# Side-chain mutations in a minibinder against an FGGY-family carbohydrate kinase

The target is an FGGY-family carbohydrate kinase from Actinomycetes, possibly a single domain of it: MAARRRLQHRRRGAIAREFPGRDLADLDRRAAAHEPAAALAYPLVPVGERFPFLAPDARGFRLGGTGDEADDFAAVLQGVGYLERLCFDHLDLLGAPTGGDLTLTGGAARSDYWCQLRADILGRPVVLPRQAEPALGAAVLAAAPGRGVAEAAGRMVAVRTVIDPRPDRAGVFDAPYLRLVGELERRGWLPAETAGHARERTSR

The starting design is a 72-residue minibinder: MSLGMIMSFINILLEAAKNNPDNVDIIASIFGKSQAVLDSDDSIEVKLSKLLDVLSELQQRLLQNVRKRRAA

Structure prediction before any mutation:
Amino acid sequence: MAARRRLQHRRRGAIAREFPGRDLADLDRRAAAHEPAAALAYPLVPVGERFPFLAPDARGFRLGGTGDEADDFAAVLQGVGYLERLCFDHLDLLGAPTGGDLTLTGGAARSDYWCQLRADILGRPVVLPRQAEPALGAAVLAAAPGRGVAEAAGRMVAVRTVIDPRPDRAGVFDAPYLRLVGELERRGWLPAETAGHARERTSR
Amino acid sequence: MSLGMIMSFINILLEAAKNNPDNVDIIASIFGKSQAVLDSDDSIEVKLSKLLDVLSELQQRLLQNVRKRRAA
């Protein structure tokens, strides 16, 4: 049960800090009108980033926007998605295998919009295992070399949900992703090698 | 990020690191640090934080190898 909620804790932590006492279901619904958001967010609750880059003085920020709360909320959701995308670009730079379908772990299925947004930002299908098999999702990357992931997921495939990126959103999040990458690099936090690799992968 | 996910990233990067024999000391060091954290009496939250530090060190050292290859 606790493991199922760990991927949601960064998103929930940033949301709780930025939007205390708000109707989050309403904000989720309204966020769809802000793709991409006018604001740009780096949602970091503690001081310091350790992965996918080491920057002990890194602090969260929000730039731009219209003063619309739904746009600001959308920017925070999208910012979490951009950081996830950056992790995979960094892993690819370091020579780790990052191909194939992405399976979401734990409690990632708590918001249908959030799961759709992640698929759109990553440009890849995401697979949601059913709640009855919480440990399978946590093991997906551990078995990535070879066929262990496919064998472990065999019982889950019959009841899983696949969320495809929306074709009419292809490329919509590339410019704001690269703006975030540029801001992290300009501040001296993100290494030039990772920033350059993220740009190269986005242009292909 | 869960304990399982952090260990998954460490293991994926260690596997990728095996492709270069110059990484032998990196692999041994990271494996030892990871085992020490997992074997400790620390709470889950502290183990997560310490393993994230180990992952951060691993990616930094592998990034330095990317830099060396590009300079050669």
């Amino acid at each position: 049960m606790a493991a199922r909620r760990r991927l949601q804790h960064r998103r929930r932590g940033a949301i709780a800090r930025e939007f205390p006492g708000r109707d989050l279901a309403d904000l989720d619904r309204r966020a769809a009108a802000h793709e991409p958001a006018a604001a740009l967010a780096y949602p970091l609750v503690p001081v310091g980033e350790r992965f996918p880059f080491l920057a002990p003085d890194a602090r969260g920020f929000r730039l731009g926007g219209t003063g619309d709360e739904a746009d600001d909320f959308a920017a925070v959701l999208q910012g979490v998605g951009y950081l996830e995308r950056l992790c995979f670009d960094h892993l690819d730079l370091l020579g780790a295998p990052t191909g194939g379908d992405l399976t979401l772990t734990g409690g990632a299925a708590r918001s249908d919009y959030w799961c759709q947004l992640r698929a759109d930002i990553l440009g890849r299908p995401v697979v949601l295992p059913r709640q009855a098999e919480p440990a399978l999702g946590a093991a997906v990357l551990a078995a990535a070399p070879g066929r262990g992931v496919a064998e472990a997921a065999g019982r889950m495939v019959a009841v899983r949900t696949v969320i495809d990126p929306r074709p009419d959103r292809a490329g919509v999040f590339d410019a704001p992703y690269l703006r975030l990458v540029g801001e992290l690099e300009r501040r001296g936090w993100l290494p030039a090698e990772t920033a350059g690799h993220a740009r190269e992968r986005t242009s292909r | 990020m869960s304990l399982g996910m952090i260990m998954s990233f460490i293991n994926i990067l260690l596997e990728a690191a095996k492709n270069n024999p110059d990484n032998v000391d990196i692999i041994a060091s990271i494996f030892g640090k990871s085992q020490a954290v997992l074997d400790s009496d620390d709470s889950i939250e502290v183990k997560l934080s310490k393993l994230l530090d180990v992952l951060s060190e691993l990616q930094q050292r592998l990034l330095q190898n990317v830099r060396k290859r590009r300079a050669a």

The site combines a target loop carrying R50, F51 and L54, a helix carrying H90, L91 and L94, and a patch around P191 and E193. Binder helix 3 runs across all three, while binder helix 1 lies against target L91, L94, A96 and L141. Every structure and binding outcome described here is computed rather than measured.

## Q60->H

Binder Q60, in helix 3, rests against target L54. Engineered into the running best, here the starting design, the Q60->H mutation is predicted to loosen binding. The histidine finds no steady partner, although binder L63 gains contact with target L94. The rigid ring may fit beside the target loop less easily than a flexible chain does.

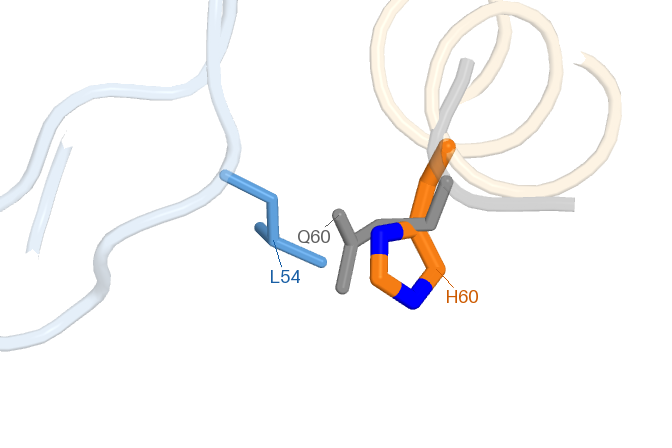
Q60->H beside target L54, with the old side chain gray, the new one orange and target residues blue. The close-ups each come from a single predicted structure, whose polar contacts are dashed; only those that persist from model to model count as bonds in the text.

## D53->Y and L63->N

Binder D53 forms a salt bridge with target R50, and binder L63 lies against target P191 and E193. Modeling suggests that, with D53->Y and L63->N, the binder loses much of its affinity. It adopts a different pose, in which the tyrosine touches and hydrogen-bonds to target R50 while the asparagine has no stable contact. Losing the charge pair, the nonpolar contact or both could be responsible.

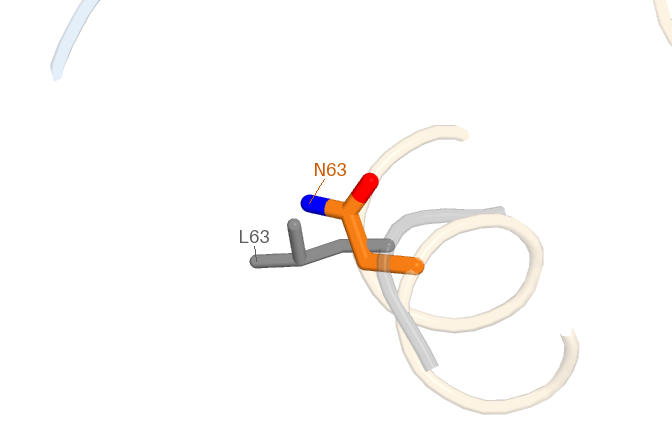
L63->N, with the old binder laid onto the new pose.

## S49->Q and L63->Q

Binder S49 hydrogen-bonds to target R50 through both backbone and side chain, while binder L63 meets target P191 and E193. The predicted interaction between the target and the S49->Q, L63->Q variant suffers badly. Binder Q49 keeps both bonds, and Q63 touches target L94 and hydrogen-bonds to E193, but binder Q59 stops packing against target H90. A polar amide may be a poor substitute for leucine, though neither mutation is tested alone.

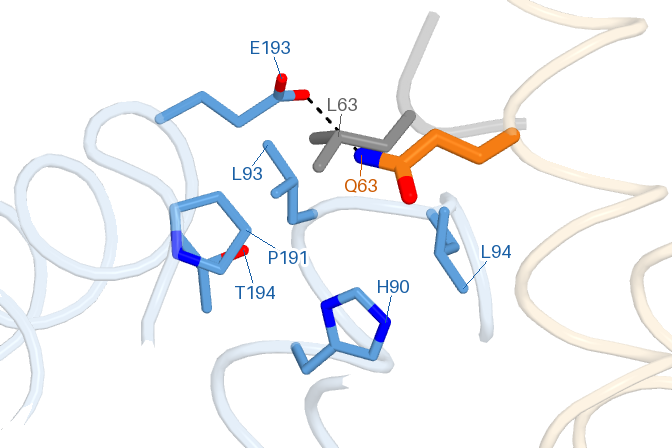
L63->Q among target H90, L93, L94, P191 and E193.

## L52->V and D53->E

Binder L52 and D53 both hold target R50, by packing and by a salt bridge respectively. The L52->V, D53->E variant is predicted to bind the target far worse. Valine still touches the arginine, but the salt bridge is gone, the pose shifts, and binder F9 and L13 leave target L91. Both mutations preserve chemical character, which suggests that side-chain length and shape matter here.

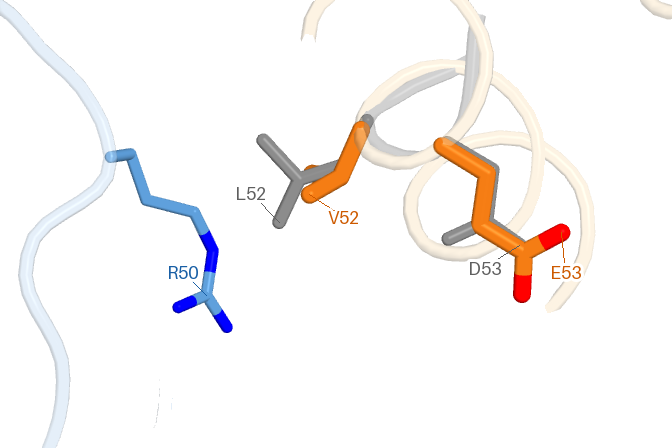
L52->V and D53->E near target R50, with the old binder laid onto the new pose.

## L52->Q and Q59->M

Binder L52 leans on target R50, and binder Q59 contacts target F51 and H90, hydrogen-bonding to the latter. Once L52->Q and Q59->M are introduced, the design is expected to become a weaker binder. Methionine touches target F51 and L94 but gives up H90. Binder Q52 adds a hydrogen bond to target R50, while binder S49 and S56 each lose a contact with it. Either disturbance could account for the decline.

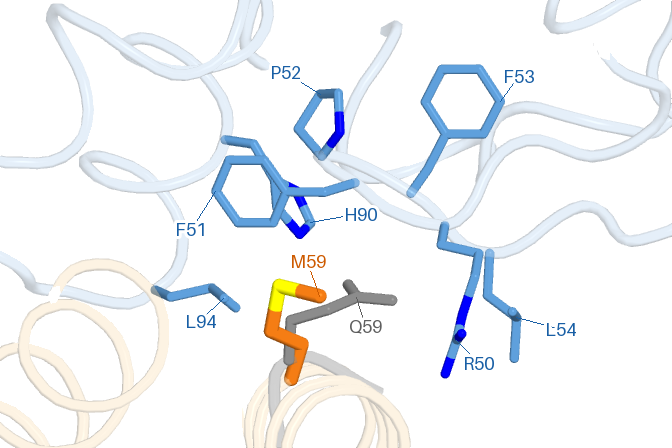
Q59->M among target R50, F51, L54, H90 and L94.

## S2->D and I44->R

Neither binder S2, in the N-terminal loop, nor I44, in helix 3, has a steady target contact. The S2->D, I44->R variant keeps its predicted affinity. The aspartate only grazes target R5 and the arginine has no lasting partner, so both charges probably lie too far out to matter. Neither is carried forward.

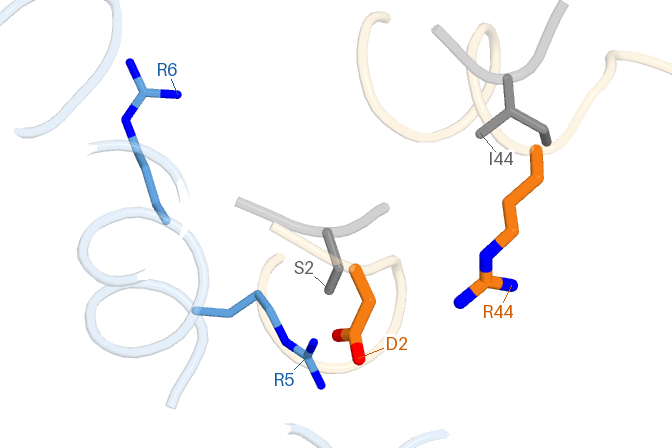
S2->D and I44->R, with target R5 and R6.

## R67->N

Binder R67, near the end of helix 3, lies against target E193 and forms a salt bridge with it. Engineered into the running best, the R67->N mutation preserves computed binding. Asparagine still touches target E193 and hydrogen-bonds to it, while binder L63 gains target L93 and L94. These contacts may offset the lost charge pair. The running best keeps its arginine.

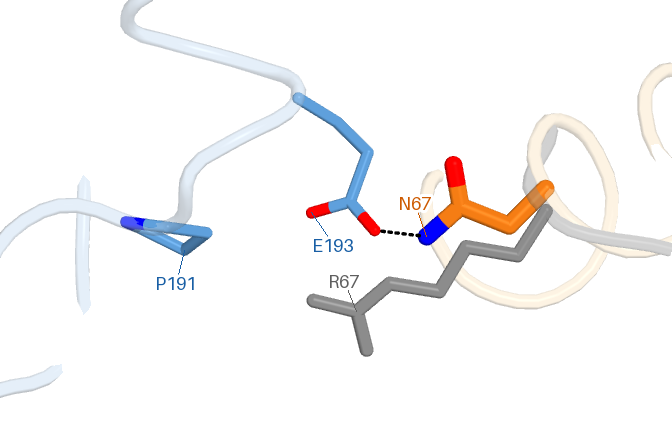
R67->N beside target P191 and E193.

## L52->S

Binder L52 lays a nonpolar side chain against target R50. Modeling suggests that, upon L52->S, the binder loses affinity. Serine still reaches the arginine, but the pose shifts. Binder V66 gains target L93, while binder S49 and S56 each lose a contact with target R50, and binder Q59 loses one with target H90. Leucine plausibly braces the arginine for its other partners.

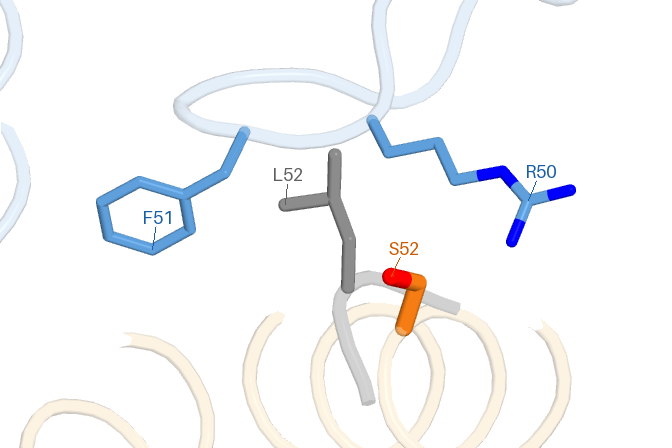
L52->S beside target R50 and F51.

## M1->Y

Binder M1 only brushes target R6 and F51. The modeled interaction between the target and the M1->Y variant suffers. Tyrosine makes similarly faint contacts with target R6, H9, R10 and F51, which do not explain the loss.

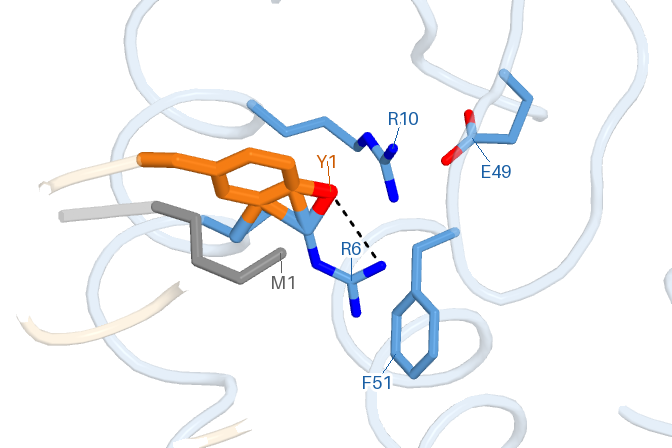
M1->Y near target R6, R10, E49 and F51.

## L63->Y

Binder L63 sits against target P191 and E193. The L63->Y variant is predicted to bind the target worse. Tyrosine keeps both partners, adds target L93 and hydrogen-bonds to E193, but the pose shifts and binder L62 leaves target L94. Accommodating the polar-tipped ring may cost more than its added contacts return.

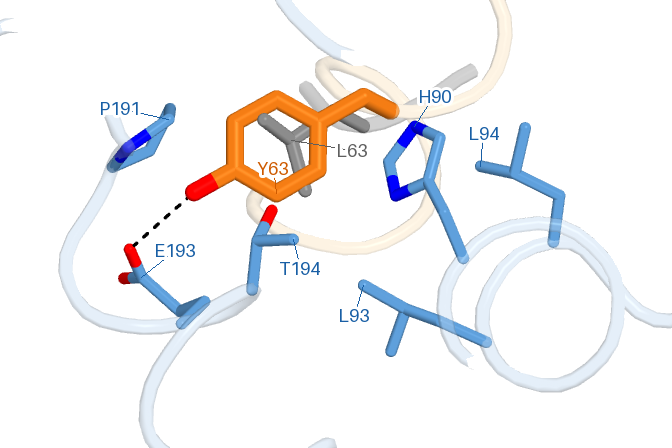
L63->Y among target H90, L93, L94, P191 and E193.

## L13->G and L48->E

Binder L13, in helix 1, contacts target L91 and L94, whereas binder L48, in helix 3, has no steady target partner. Once L13->G and L48->E are introduced, the design is predicted to become a tighter binder. Glycine scarcely reaches target L91, and the glutamate makes no stable contact. In the shifted pose, binder F9 gains target C87, binder I12 gains target L91, and binder N19 hydrogen-bonds to the backbone of target G95.

Removing bulk may let helix 1 settle more favorably, despite glycine's usual cost in a helix, but the two mutations cannot be credited separately. Both enter the running best.

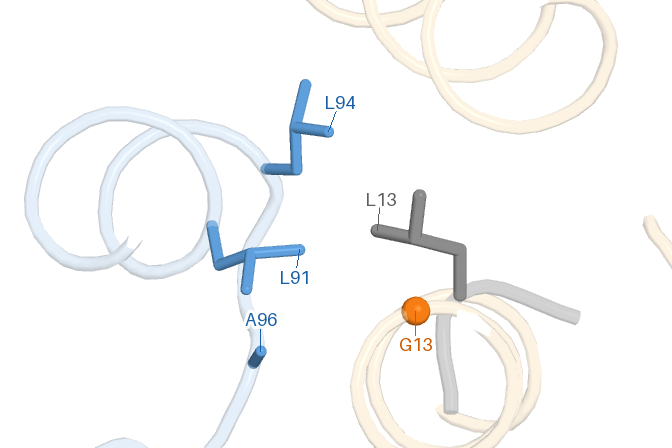
L13->G beside target L91, L94 and A96.

## L63->F

In the new running best, binder L63 contacts target P191. The L63->F variant keeps its computed affinity. The ring spreads over target H90, L94, P191 and E193. As the pose shifts, binder R70 reaches target E193 and binder Q59 stops packing against target H90. Gains and losses seem to cancel, and leucine stays.

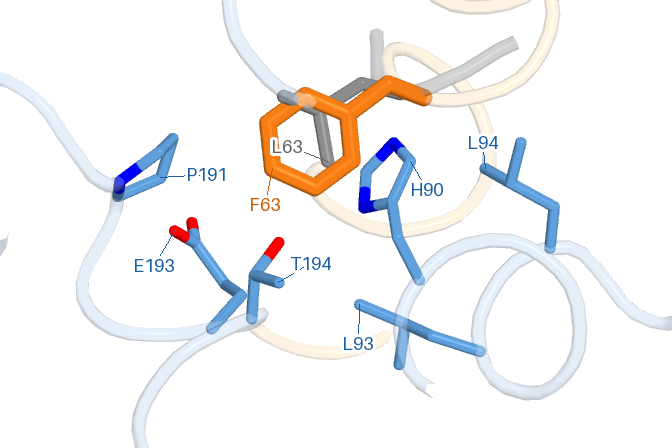
L63->F among target H90, L93, L94, P191 and E193.

## L38->V

Binder L38, in helix 2, makes no lasting contact with the target. Engineered into the running best, the L38->V mutation is predicted to preserve binding. The pose shifts, but valine likewise has no partner, which probably explains the tolerance. The mutation is not retained.

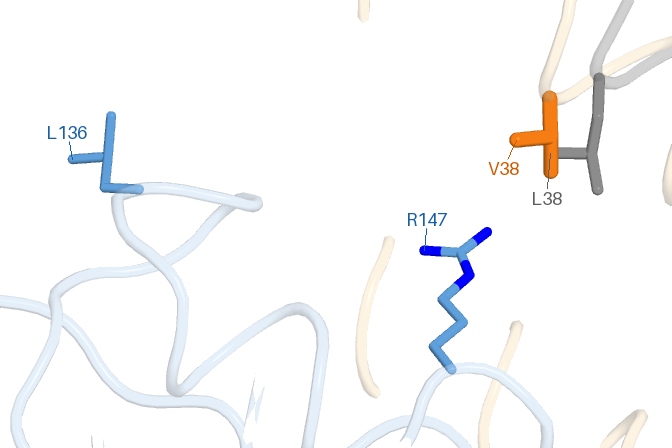
L38->V, with target L136 and R147.

## M1->Q

Binder M1 now lightly touches target R10 and F51. Modeling suggests that, upon M1->Q, the binder loses a great deal of affinity. Glutamine has no steady contact and the pose moves. Methionine's nonpolar character may help, but such faint contacts do not account for so large a drop.

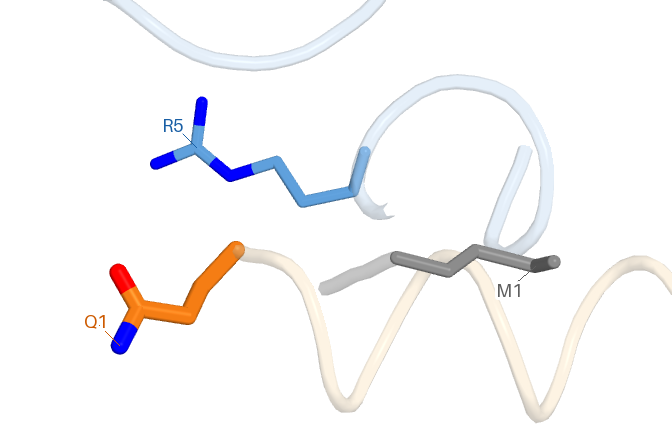
M1->Q near target R5, with the old binder laid onto the new pose.

## M1->F

The same binder methionine, at the fringe of target R10 and F51, becomes an aromatic residue. The predicted interaction between the target and the M1->F variant suffers. Phenylalanine settles against target C87 in a shifted pose. Hydrophobicity alone appears insufficient, and methionine's slim, flexible shape may also count.

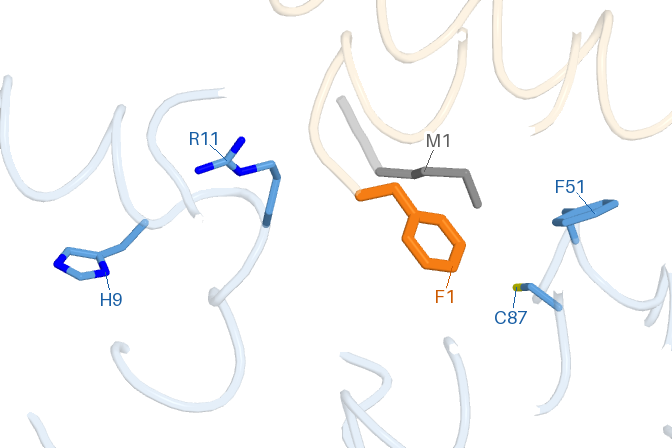
M1->F near target H9, R11, F51 and C87.

## Q59->S

Binder Q59 lies against target F51 and H90 and hydrogen-bonds to the histidine. The Q59->S variant is predicted to bind the target better. With a shift in pose, serine keeps both the contact with target F51 and the hydrogen bond. A shorter side chain may supply the same polar link with less crowding. The mutation joins the running best.

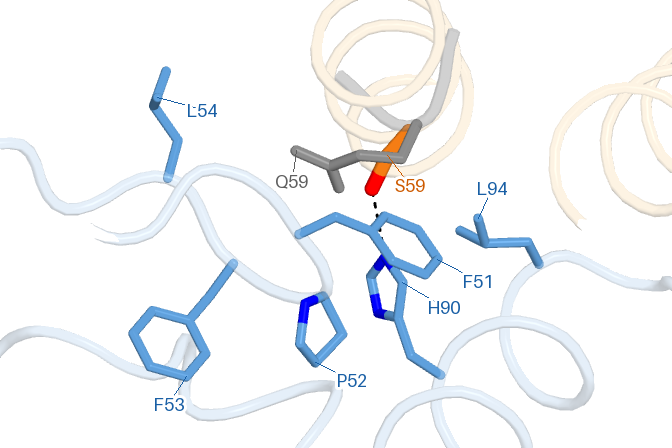
Q59->S among target F51, P52, L54, H90 and L94.

## E15->K and Q60->R

Binder E15, in helix 1, touches target P97, and binder Q60 touches target L54. Once E15->K and Q60->R are introduced, modeled binding is neither tighter nor weaker. Lysine keeps the proline contact, which suggests that this contact does not depend on charge. Arginine loses target L54, while binder L63 gains target L94. The same exchange accompanies Q60->H, so it does not by itself explain that variant's decline. Neither mutation is kept.

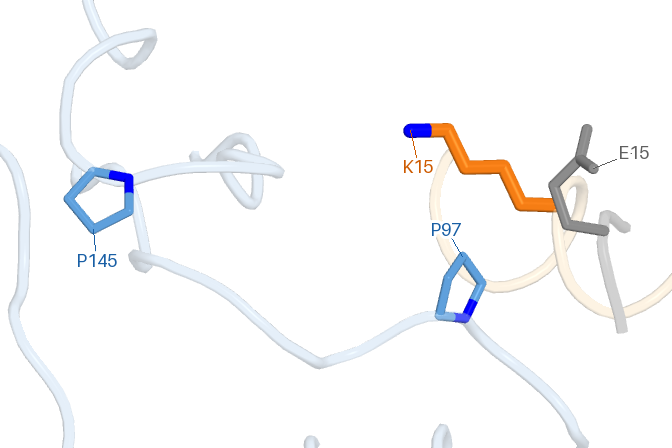
E15->K beside target P97 and P145.

## I12->Y and A16->L

In helix 1, binder I12 rests on target L91, and binder A16 on target G95 and A96. The I12->Y, A16->L variant loses much of its predicted affinity. Tyrosine adds target F88 and leucine adds target L94, but the pose shifts. Despite gains at binder D53 and L63, binder E15, N19 and V66 lose their respective links to target P97, G95 and L93. The combined bulk probably pushes helix 1 off its seat along the target loop.

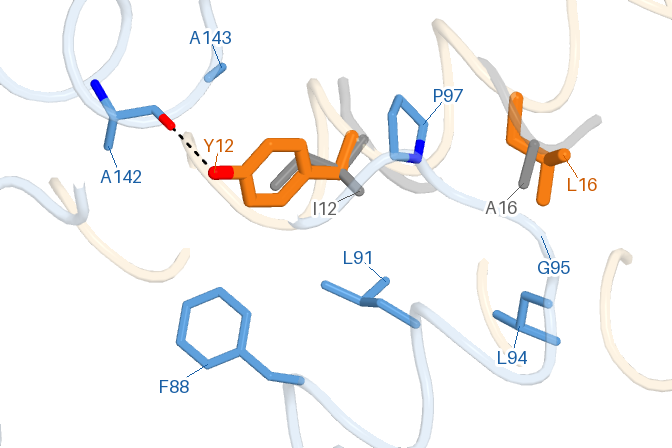
I12->Y and A16->L among target F88, L91, L94, G95 and P97.

## The design with L13->G, L48->E and Q59->S

The best design overall carries these three mutations: MSLGMIMSFINIGLEAAKNNPDNVDIIASIFGKSQAVLDSDDSIEVKESKLLDVLSELSQRLLQNVRKRRAA

It is predicted to bind far better than the start, and its interface is modeled with confidence.

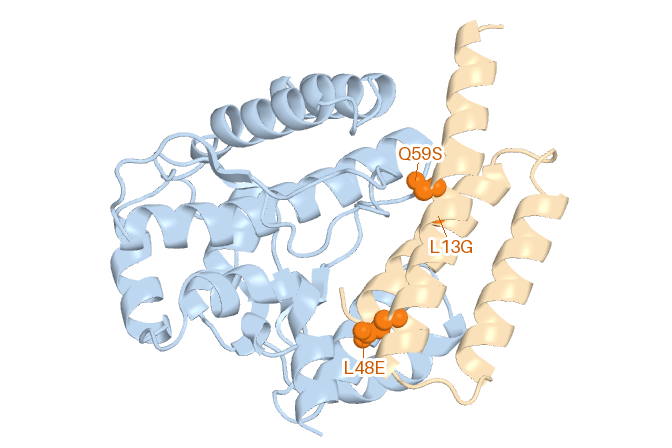
The final complex, with the target pale blue, the binder pale orange and the side chains that differ from the start as orange spheres.

## What this target wants from a binder

On helix 3, the predictions favor surrounding target R50 with small hydrogen-bonding residues at binder 49 and 56, leucine at 52 and aspartate at 53. Serine suits binder 59, beside target F51 and H90. Nonpolar binder L55, L62, L63 and V66 cover target F51, L93, L94 and P191, with phenylalanine tolerated at 63. Either arginine or asparagine at binder 67 can engage target E193.

On helix 1, the favored arrangement has hydrophobic binder F9 and I12 against target L91, small residues at binder 13 and 16, and binder N19 bonded to the backbone of target G95. The evidence for glycine at 13 comes only with glutamate at 48.

The predictions argue for keeping binder M1 and avoiding serine at 52, histidine at 60 and tyrosine at 63. Paired mutations also caution against replacing binder D53, placing amides at 63 or enlarging 12 and 16 together. Extra contacts at one position are a poor guide to predicted affinity when they displace contacts elsewhere.